Student: The target is a DUF3263 domain-containing protein from Actinomycetes: MTASPADSSGRPVAPSTGALGERGTHLLDFERAWWKYAGSKDEGIREQFGMSTTRYYQALNALLDDPAAMAYDALLVKRLRRERDRRQRERSARRLQGR

The starting binder is a nanobody: EVQLVESGGGLVQPGGSLRLSCAASGRTSSIRLMAWYRQAPGKGRELVAGIFDDGETVYADSVKGRFTISRDNAKNTLYLQMNSLRPEDTAVYYCAAYAEVPLGGGDGGFTYKFYWGQGTLVTVSS

The predicted pose of the binder on its target:
């Protein structure tokens, strides 16, 4: 009697080590297309990924440093990196101004 | 807060042209995308065209080659030049802006907030 652990139920998960897989592709495709629907991005995130907004952006920001993401859609990844870097600069500037 | 005011809608014959304008005011530095959406009677709202803060543009397939989105950053004004209009372009056109809003958790997270104009009616009929 052999019982296979339900490995087919372990469908692809979002990349956590920087490798682009089905979840990474899905994240980038969603970022490319979410604005096509006149709805809340937060609602789309919950519907498509089952994530909180915070968890979603943690996963997305980690994916943006993966060379595979750049290979998949360079223009999108470059835009998303600029947005992330701008937010970091703005946070740093506020801390220096608000001491 | 972002405020958006559209203008330029009206009645036009098939094959005609219109230019829509949308003036943005308020916290415009947080805007990352401006776009035109439209809603025809009995239908859902759909994207027409968008322009990101780095100048990249996107278009719905149904308007490619006929419509041109542009932005005057000095005036914070979004434009939509609509050429070769068809009866199926009849809709209320809405200006929209997606702005970044910090999340309240203190961890540096963010989301986008959608701001909408009042809409301007475009009717294409002979």
């Amino acid at each position: 009697m052999t019982a296979s652990p339900a490995d087919s139920s372990g469908r692809p998960v979002a990349p956590s080590t920087g490798a682009l897989g089905e979840r990474g592709t899905h994240l980038l495709d969603f970022e490319r297309a979410w604005w096509k629907y006149a709805g809340s991005k937060d609602e789309g995130i919950r519907e498509q990924f089952g994530m909180s907004t915070t968890r979603y952006y943690q996963a997305l920001n980690a994916l943006l440093d993966d060379p595979a993401a750049m290979a998949y859609d360079a223009l999108l990844v470059k835009r998303l990196r600029r947005e992330r870097d701008r937010r970091q600069r703005e946070r740093s500037a506020r801390r220096l101004q608000g001491r | 807060e972002v405020q958006l005011v559209e203008s330029g809608g009206g009645l036009v014959q098939p094959g005609g042209s219109l230019r829509l304008s949308c003036a943005a005011s308020g916290r415009t530095s947080s805007i990352r995308l401006m776009a035109w959406y439209r809603q025809a009677p009995g239908k859902g709202r759909e994207l027409v065209a968008g322009i990101f803060d780095d100048g990249e543009t996107v278009y719905a397939d149904s308007v490619k080659g006929r419509f041109t989105i542009s932005r005057d950053n000095a005036k914070n004004t979004l434009y939509l030049q609509m050429n070769s209009l068809r009866p199926e372009d009849t809709a209320v056109y809405y200006c929209a802006a997606y702005a970044e809003v910090p999340l309240g958790g203190g961890d540096g997270g963010f989301t986008y907030k959608f701001y909408w104009g009042q809409g301007t009616l475009v009717t294409v009929s002979s």

What is the site like?

Tutor: It is mostly helical. The target offers aromatic W34, W35 and Y57, small A38, T53 and T54, and many positive charges, including K36, R79, R82, R86 and R87. All structures and binding outcomes here are computed, not measured. The starting nanobody has no reliable pose. Numbering runs sequentially along each chain, without an antibody scheme. Mutations are always in the binder, and each variant is compared with the parent, the best design so far.

Student: If R32W and E56Q go in, is the complex more or less stable?

Tutor: Less stable, by prediction. Both mutations remove a charge, in CDR1 and CDR2 respectively, but neither design can be placed reliably, so contacts offer no explanation.

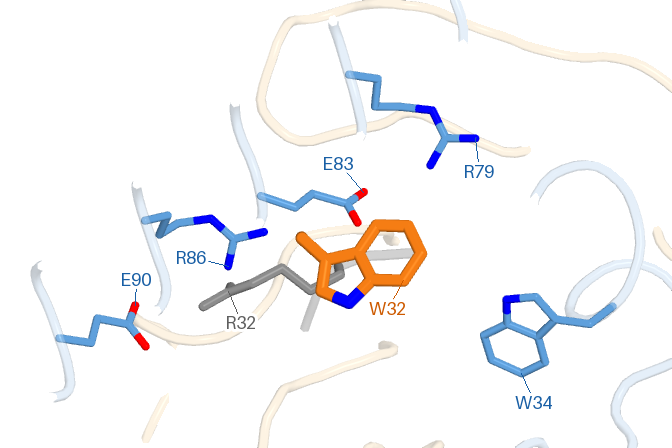
R32W near target W34, E83 and R86, with the old side chain gray, the new one orange and target residues blue. Here and below, any dashes link polar atoms that lie close in one sampled model; the description keeps to bonds found in a majority of the models.

Student: What happens to binding with Y98D and F110L?

Tutor: Predicted binding decreases. CDR3 gives up aromatic rings that might offer useful surface, but without a trustworthy pose that is a guess.

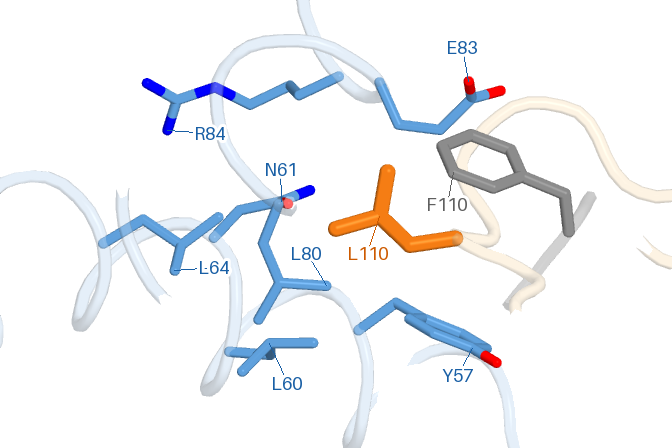
F110L near target Y57, L60 and L80, with the old binder laid onto the new pose.

Student: Would one anticipate weaker predicted binding with V58D and F110Y?

Tutor: No, far better binding is predicted, and a clear pose appears. In CDR2, D58 lies against target W35 and forms a salt bridge with target K36, which valine cannot do. In CDR3, Y110 rests on target Y57 and R87, hydrogen-bonding to the arginine. Both additions plausibly suit a basic surface, though their contributions cannot be separated. This variant becomes the parent.

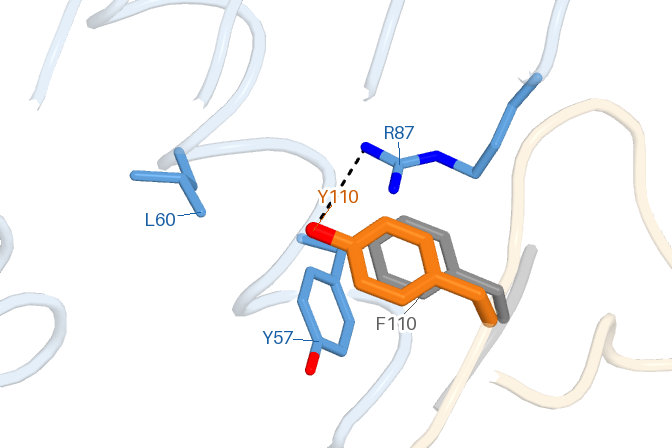
F110Y beside target Y57, L60 and R87.

Student: Say we add D58E and F114L. Gain, loss, or no real change?

Tutor: A predicted gain. The longer E58 keeps the contact with target W35 and the bridge to K36. In CDR3, L114 only grazes target A38, where phenylalanine sits more snugly. These contacts don't explain the improvement, but both mutations carry forward.

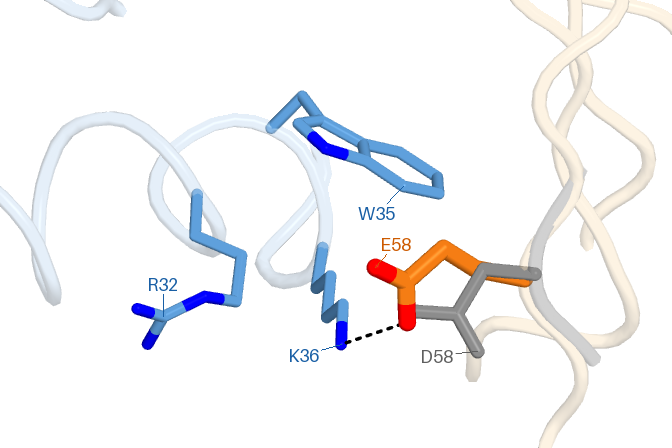
D58E beside target R32, W35 and K36.

Student: Would you expect L103V and Y110I to loosen the hold?

Tutor: No, the modelled hold is about the same. The shorter V103 in CDR3 no longer reaches target T53. I110 still lies against target Y57 and R87, without the backbone hydrogen bond to Y57. That suggests a hydrophobic side chain can do some of tyrosine's work. The parent stays.

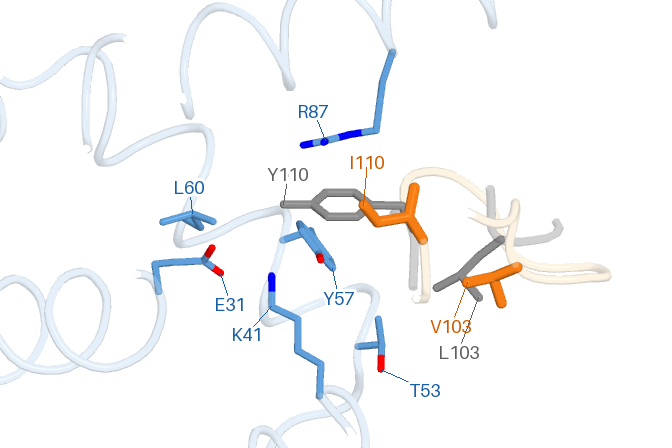
Y110I and L103V with target T53, Y57 and R87.

Student: Is binding better after R32Q and F52W, or not?

Tutor: Not better; it is predicted to be about unchanged. Glutamine removes a positive charge close to target R86, but also most of the contact there. W52 keeps phenylalanine's contact with target R79 and loses W35. Elsewhere, binder D107 gains a hydrogen bond to target T54, and binder T111 meets target D42. Gains and losses may cancel, and neither mutation is kept.

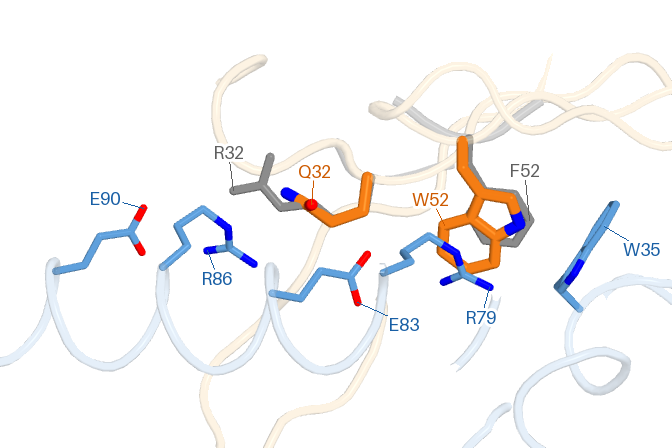
F52W and R32Q with target W35, R79 and R86.

Student: With L33R and G50K, is the complex more or less stable?

Tutor: Far less stable, in the prediction. Both new side chains touch target W35, and R33 in CDR1 bridges to target E83. However, binder F52 and E58 lose their contact with that tryptophan, and the bridge to target K36 goes. Long, charged residues probably crowd out the tryptophan's existing partners.

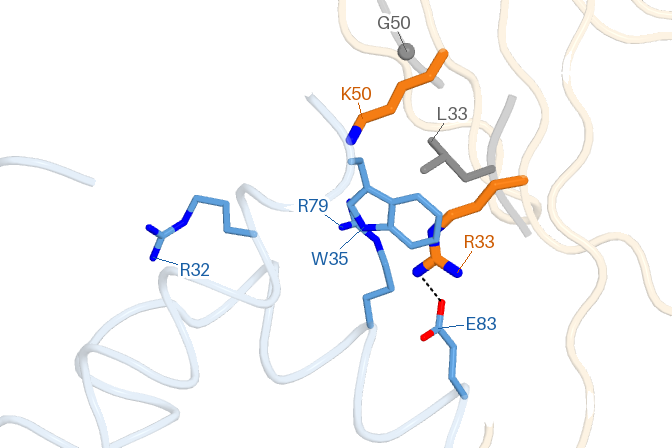
L33R and G50K with target W35, R79 and E83.

Student: Suppose I introduce L33M and G50I. What happens?

Tutor: Predicted binding falls sharply. M33 contacts target W34 instead of W35, while I50 presses on W35, which glycine only skims. Binder Y98 loses its packing and hydrogen bond there, and E58 loses its bridge to target K36. These mutations add no charge, so bulk at binder position 50 is a plausible shared problem, although position 33 changes both times too.

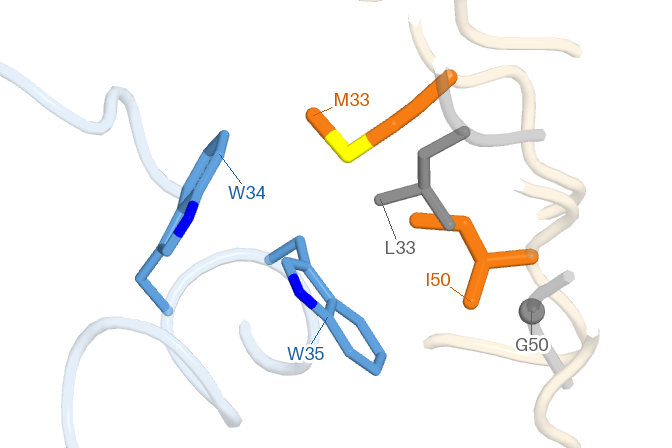
L33M and G50I beside target W34 and W35.

Student: Is Y98N with E100Q expected to bind less well than the parent?

Tutor: Yes, predicted binding is much weaker. In CDR3, Y98 spans target W34 and W35 and hydrogen-bonds to the W35 backbone, whereas asparagine reaches only W34. Neutral Q100 still touches target R87 but gives up the salt bridges to R86 and R87. Either loss could matter, and new contacts, including binder D53 bridging to target R86, do not appear to compensate.

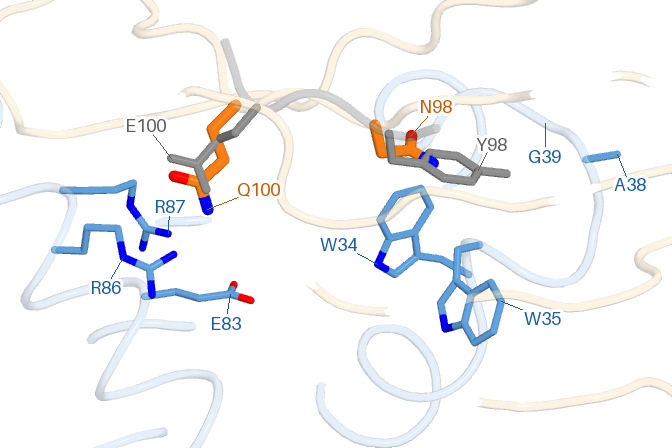
E100Q and Y98N with target W34, W35, R86 and R87.

Student: Say we engineer in E58D and L103I. Gain, loss, or neither?

Tutor: A computed gain, and this is the new parent. D58 retains target W35 and K36, and I103 sits on target T53 as leucine does. Nearby, the backbone of binder G105 gains a hydrogen bond to target R94, and that of G108 bonds to target T54, although E100 loses its packing against target R87. Branched isoleucine may settle the CDR3 loop, but its effect is not isolated.

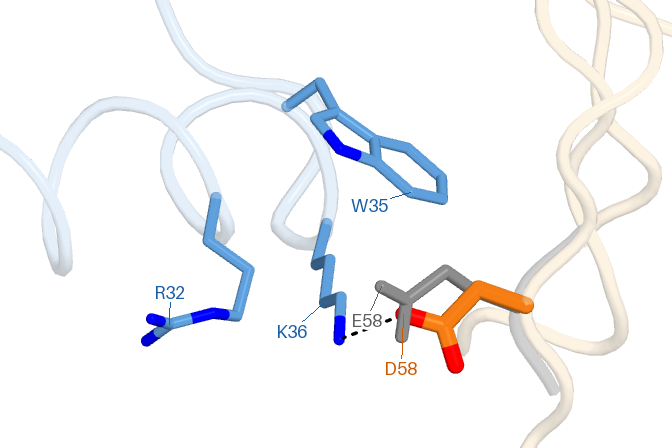
E58D beside target R32, W35 and K36.

Student: Do you expect F52R and V101R to loosen the grip?

Tutor: Yes, it loosens in the model. R52 loses phenylalanine's contact with target W35 and brings a positive charge beside target R79, which likely repels it. Position 101 in CDR3 makes no lasting contact with either side chain.

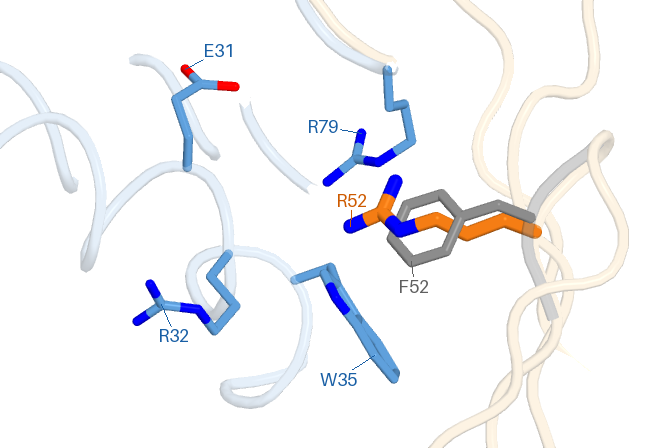
F52R beside target W35 and R79.

Student: Is binding better after F52M and G106Y?

Tutor: No, it is predicted to be far worse. M52 keeps target W35 but loses R79, and Y106 in CDR3 only brushes target Q88, R91 and R95. Binder G109 gains a hydrogen bond to target R91, but G105 loses its bond to target R94, and G108 its bond to the target T54 backbone. The loop may need glycine's flexibility at 106.

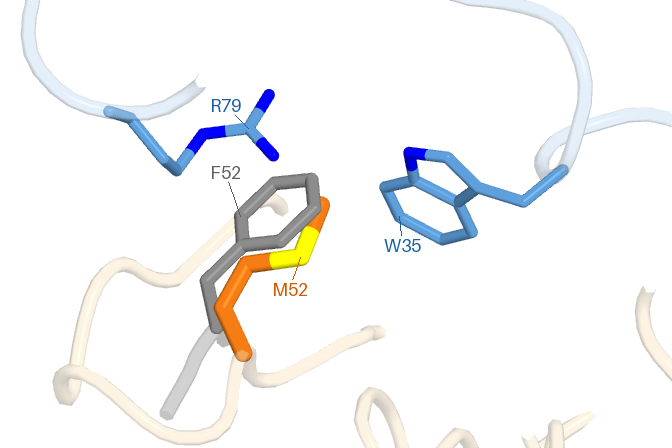
F52M beside target W35 and R79.

Student: Would L33I and E100W make the complex more or less stable?

Tutor: Much less stable, as modelled. I33 still meets target W35. W100 lies against target R87 but cannot replace glutamate's salt bridges to R86 and R87. The pose shifts, binder R32 trades target E90 for E83, and the same G105 and G108 bonds disappear. As in the E100Q variant, losing the acid is a likely contributor.

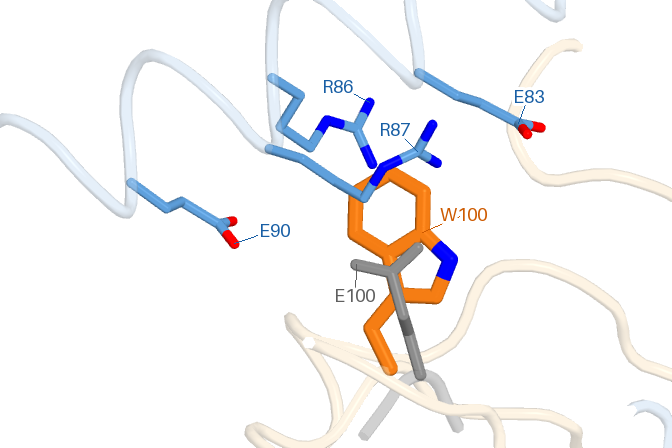
E100W among target E83, R86, R87 and E90.

Student: What happens if I introduce E56D and Y98V?

Tutor: Expected binding drops steeply. D56 preserves the salt bridge to target R79, whereas V98 keeps target W34 but loses both the packing and the hydrogen bond at W35. Backbone bonds from binder G105 and G108 also go. The missing tyrosine seems the likelier cause.

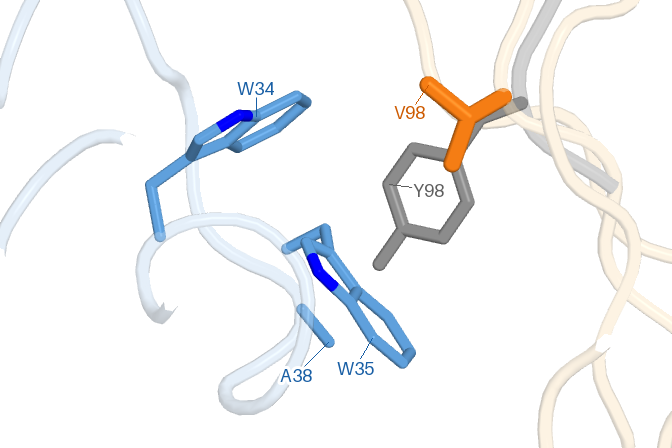
Y98V beside target W34, W35 and A38.

Student: Would one anticipate weaker predicted binding from D58W with Y98V?

Tutor: Yes, modelled binding is far weaker, with no dependable pose left. In the parent, both positions touch target W35, and D58 also pairs with target K36. Changing them together may undo that anchor, but there are no new contacts to check.

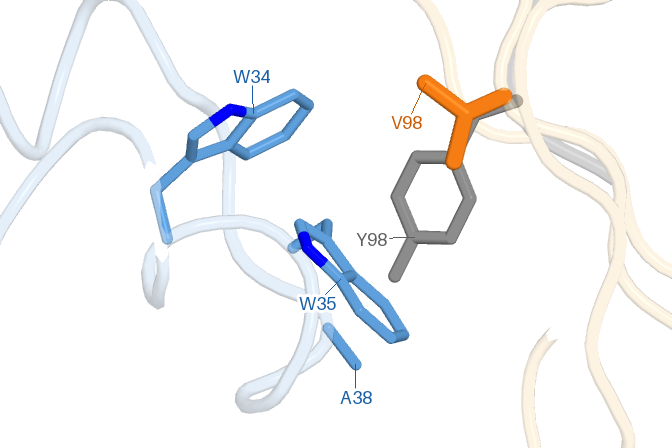
Y98V with target W34, W35 and A38.

Student: Say we put in G109I and L114N. Gain, loss, or little change?

Tutor: A large predicted loss. I109 in CDR3 makes more contact than glycine, against target T53, T54 and Y57, yet neighbouring G105 and G108 lose backbone bonds. Polar N114 leaves target A38 and only grazes G39, and binder Y98 loses its packing on target W35. Added contact at one position may come at the expense of the whole loop's fit.

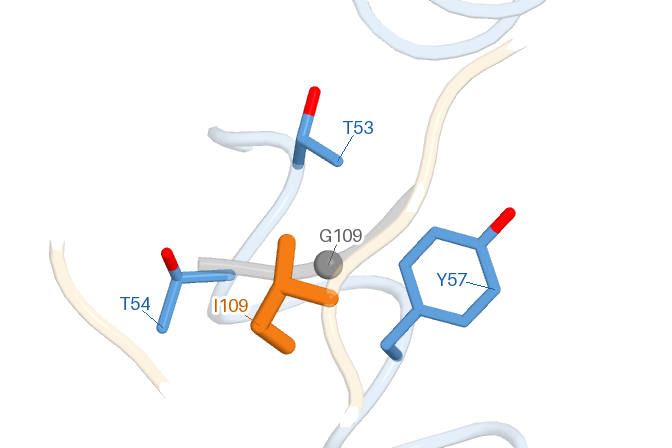
G109I beside target T53, T54 and Y57.

Student: Would A35G and G50L loosen the hold?

Tutor: Yes, the predicted hold loosens greatly. Binder position 35, in CDR1, loses its light touch on target W35, while L50 presses against that tryptophan. Binder Y98 loses its hydrogen bond there, and G105 and G108 lose bonds too. Lysine, isoleucine and leucine at 50 all accompany large losses, suggesting that glycine leaves needed room, though none is tested alone.

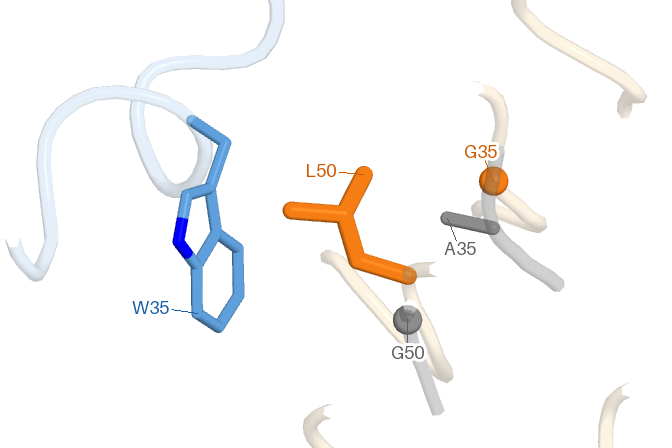
G50L and A35G around target W35.

Student: Is binding better with Y98F and Y110R, or not?

Tutor: It is far worse, by computation. F98 still covers target W34 and W35 but lacks the hydroxyl that bonds to the W35 backbone. R110 stays against target Y57 and R87, but loses hydrogen bonds to Y57 and R91 and puts positive charge near target K41, R86 and R87. Binder G108 and Y112 also lose hydrogen bonds. Repulsion and the missing hydroxyl could both contribute.

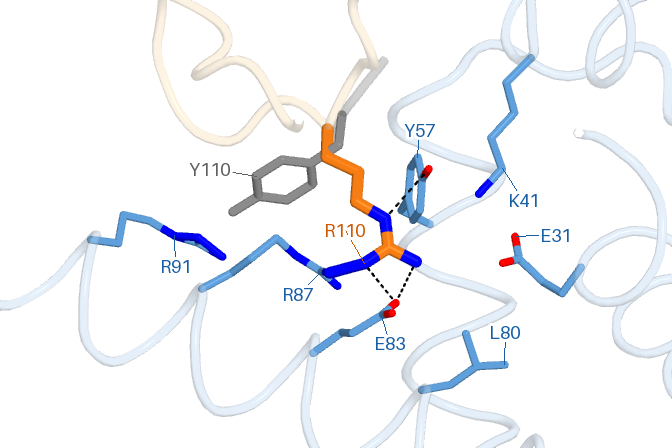
Y110R among target K41, Y57, R87 and R91.

Student: If R32W and L114V go in, does stability rise or fall?

Tutor: Predicted stability falls a long way. W32 escapes the like charge of target R86 and gains contacts with target W34 and E83, but forfeits the salt bridge to E90. The shorter V114 no longer reaches target A38, and binder G105 and G108 lose their backbone bonds. Those losses seem to outweigh the new contacts.

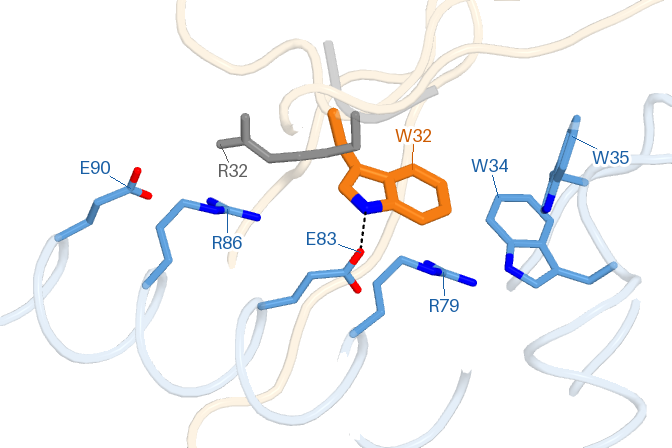
R32W among target W34, E83, R86 and E90.

Student: Which design comes out best overall?

Tutor: The parent formed by E58D and L103I. It differs from the start by V58D, L103I, F110Y and F114L, and is predicted to bind far better, with a confidently modelled interface. Its sequence is: EVQLVESGGGLVQPGGSLRLSCAASGRTSSIRLMAWYRQAPGKGRELVAGIFDDGETDYADSVKGRFTISRDNAKNTLYLQMNSLRPEDTAVYYCAAYAEVPIGGGDGGYTYKLYWGQGTLVTVSS

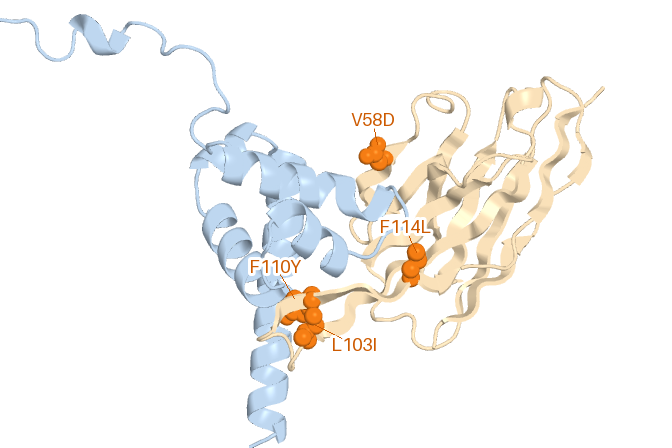
The final complex, with the target pale blue, the binder pale orange and side chains that differ from the start as orange spheres.

Student: So what does this target want from a binder?

Tutor: Because the mutations come in pairs, single-position preferences are inferences. The predictions favor a hydrophobic cradle for target W35, built from binder L33, L47, F52 and Y98, with the tyrosine also bonding to the target backbone and G50 leaving space.

Around it, they favor acids facing the target's positive charges: aspartate or glutamate at binder 58 for K36, E56 for R79, D54 for R82, E100 for R86 and R87, and D107 for R95. In CDR3, they favor I103 against target T53, Y110 against target Y57 and R87, and L114 against target A38, with a glycine-rich stretch whose backbone reaches target T54 and R94.

They disfavor bulk at binder 50, 106 or 109, positive charge at 52 or 110, and a smaller or polar residue at 114. They also consistently disfavor variants that give up the tyrosine at 98 or the acid at 100.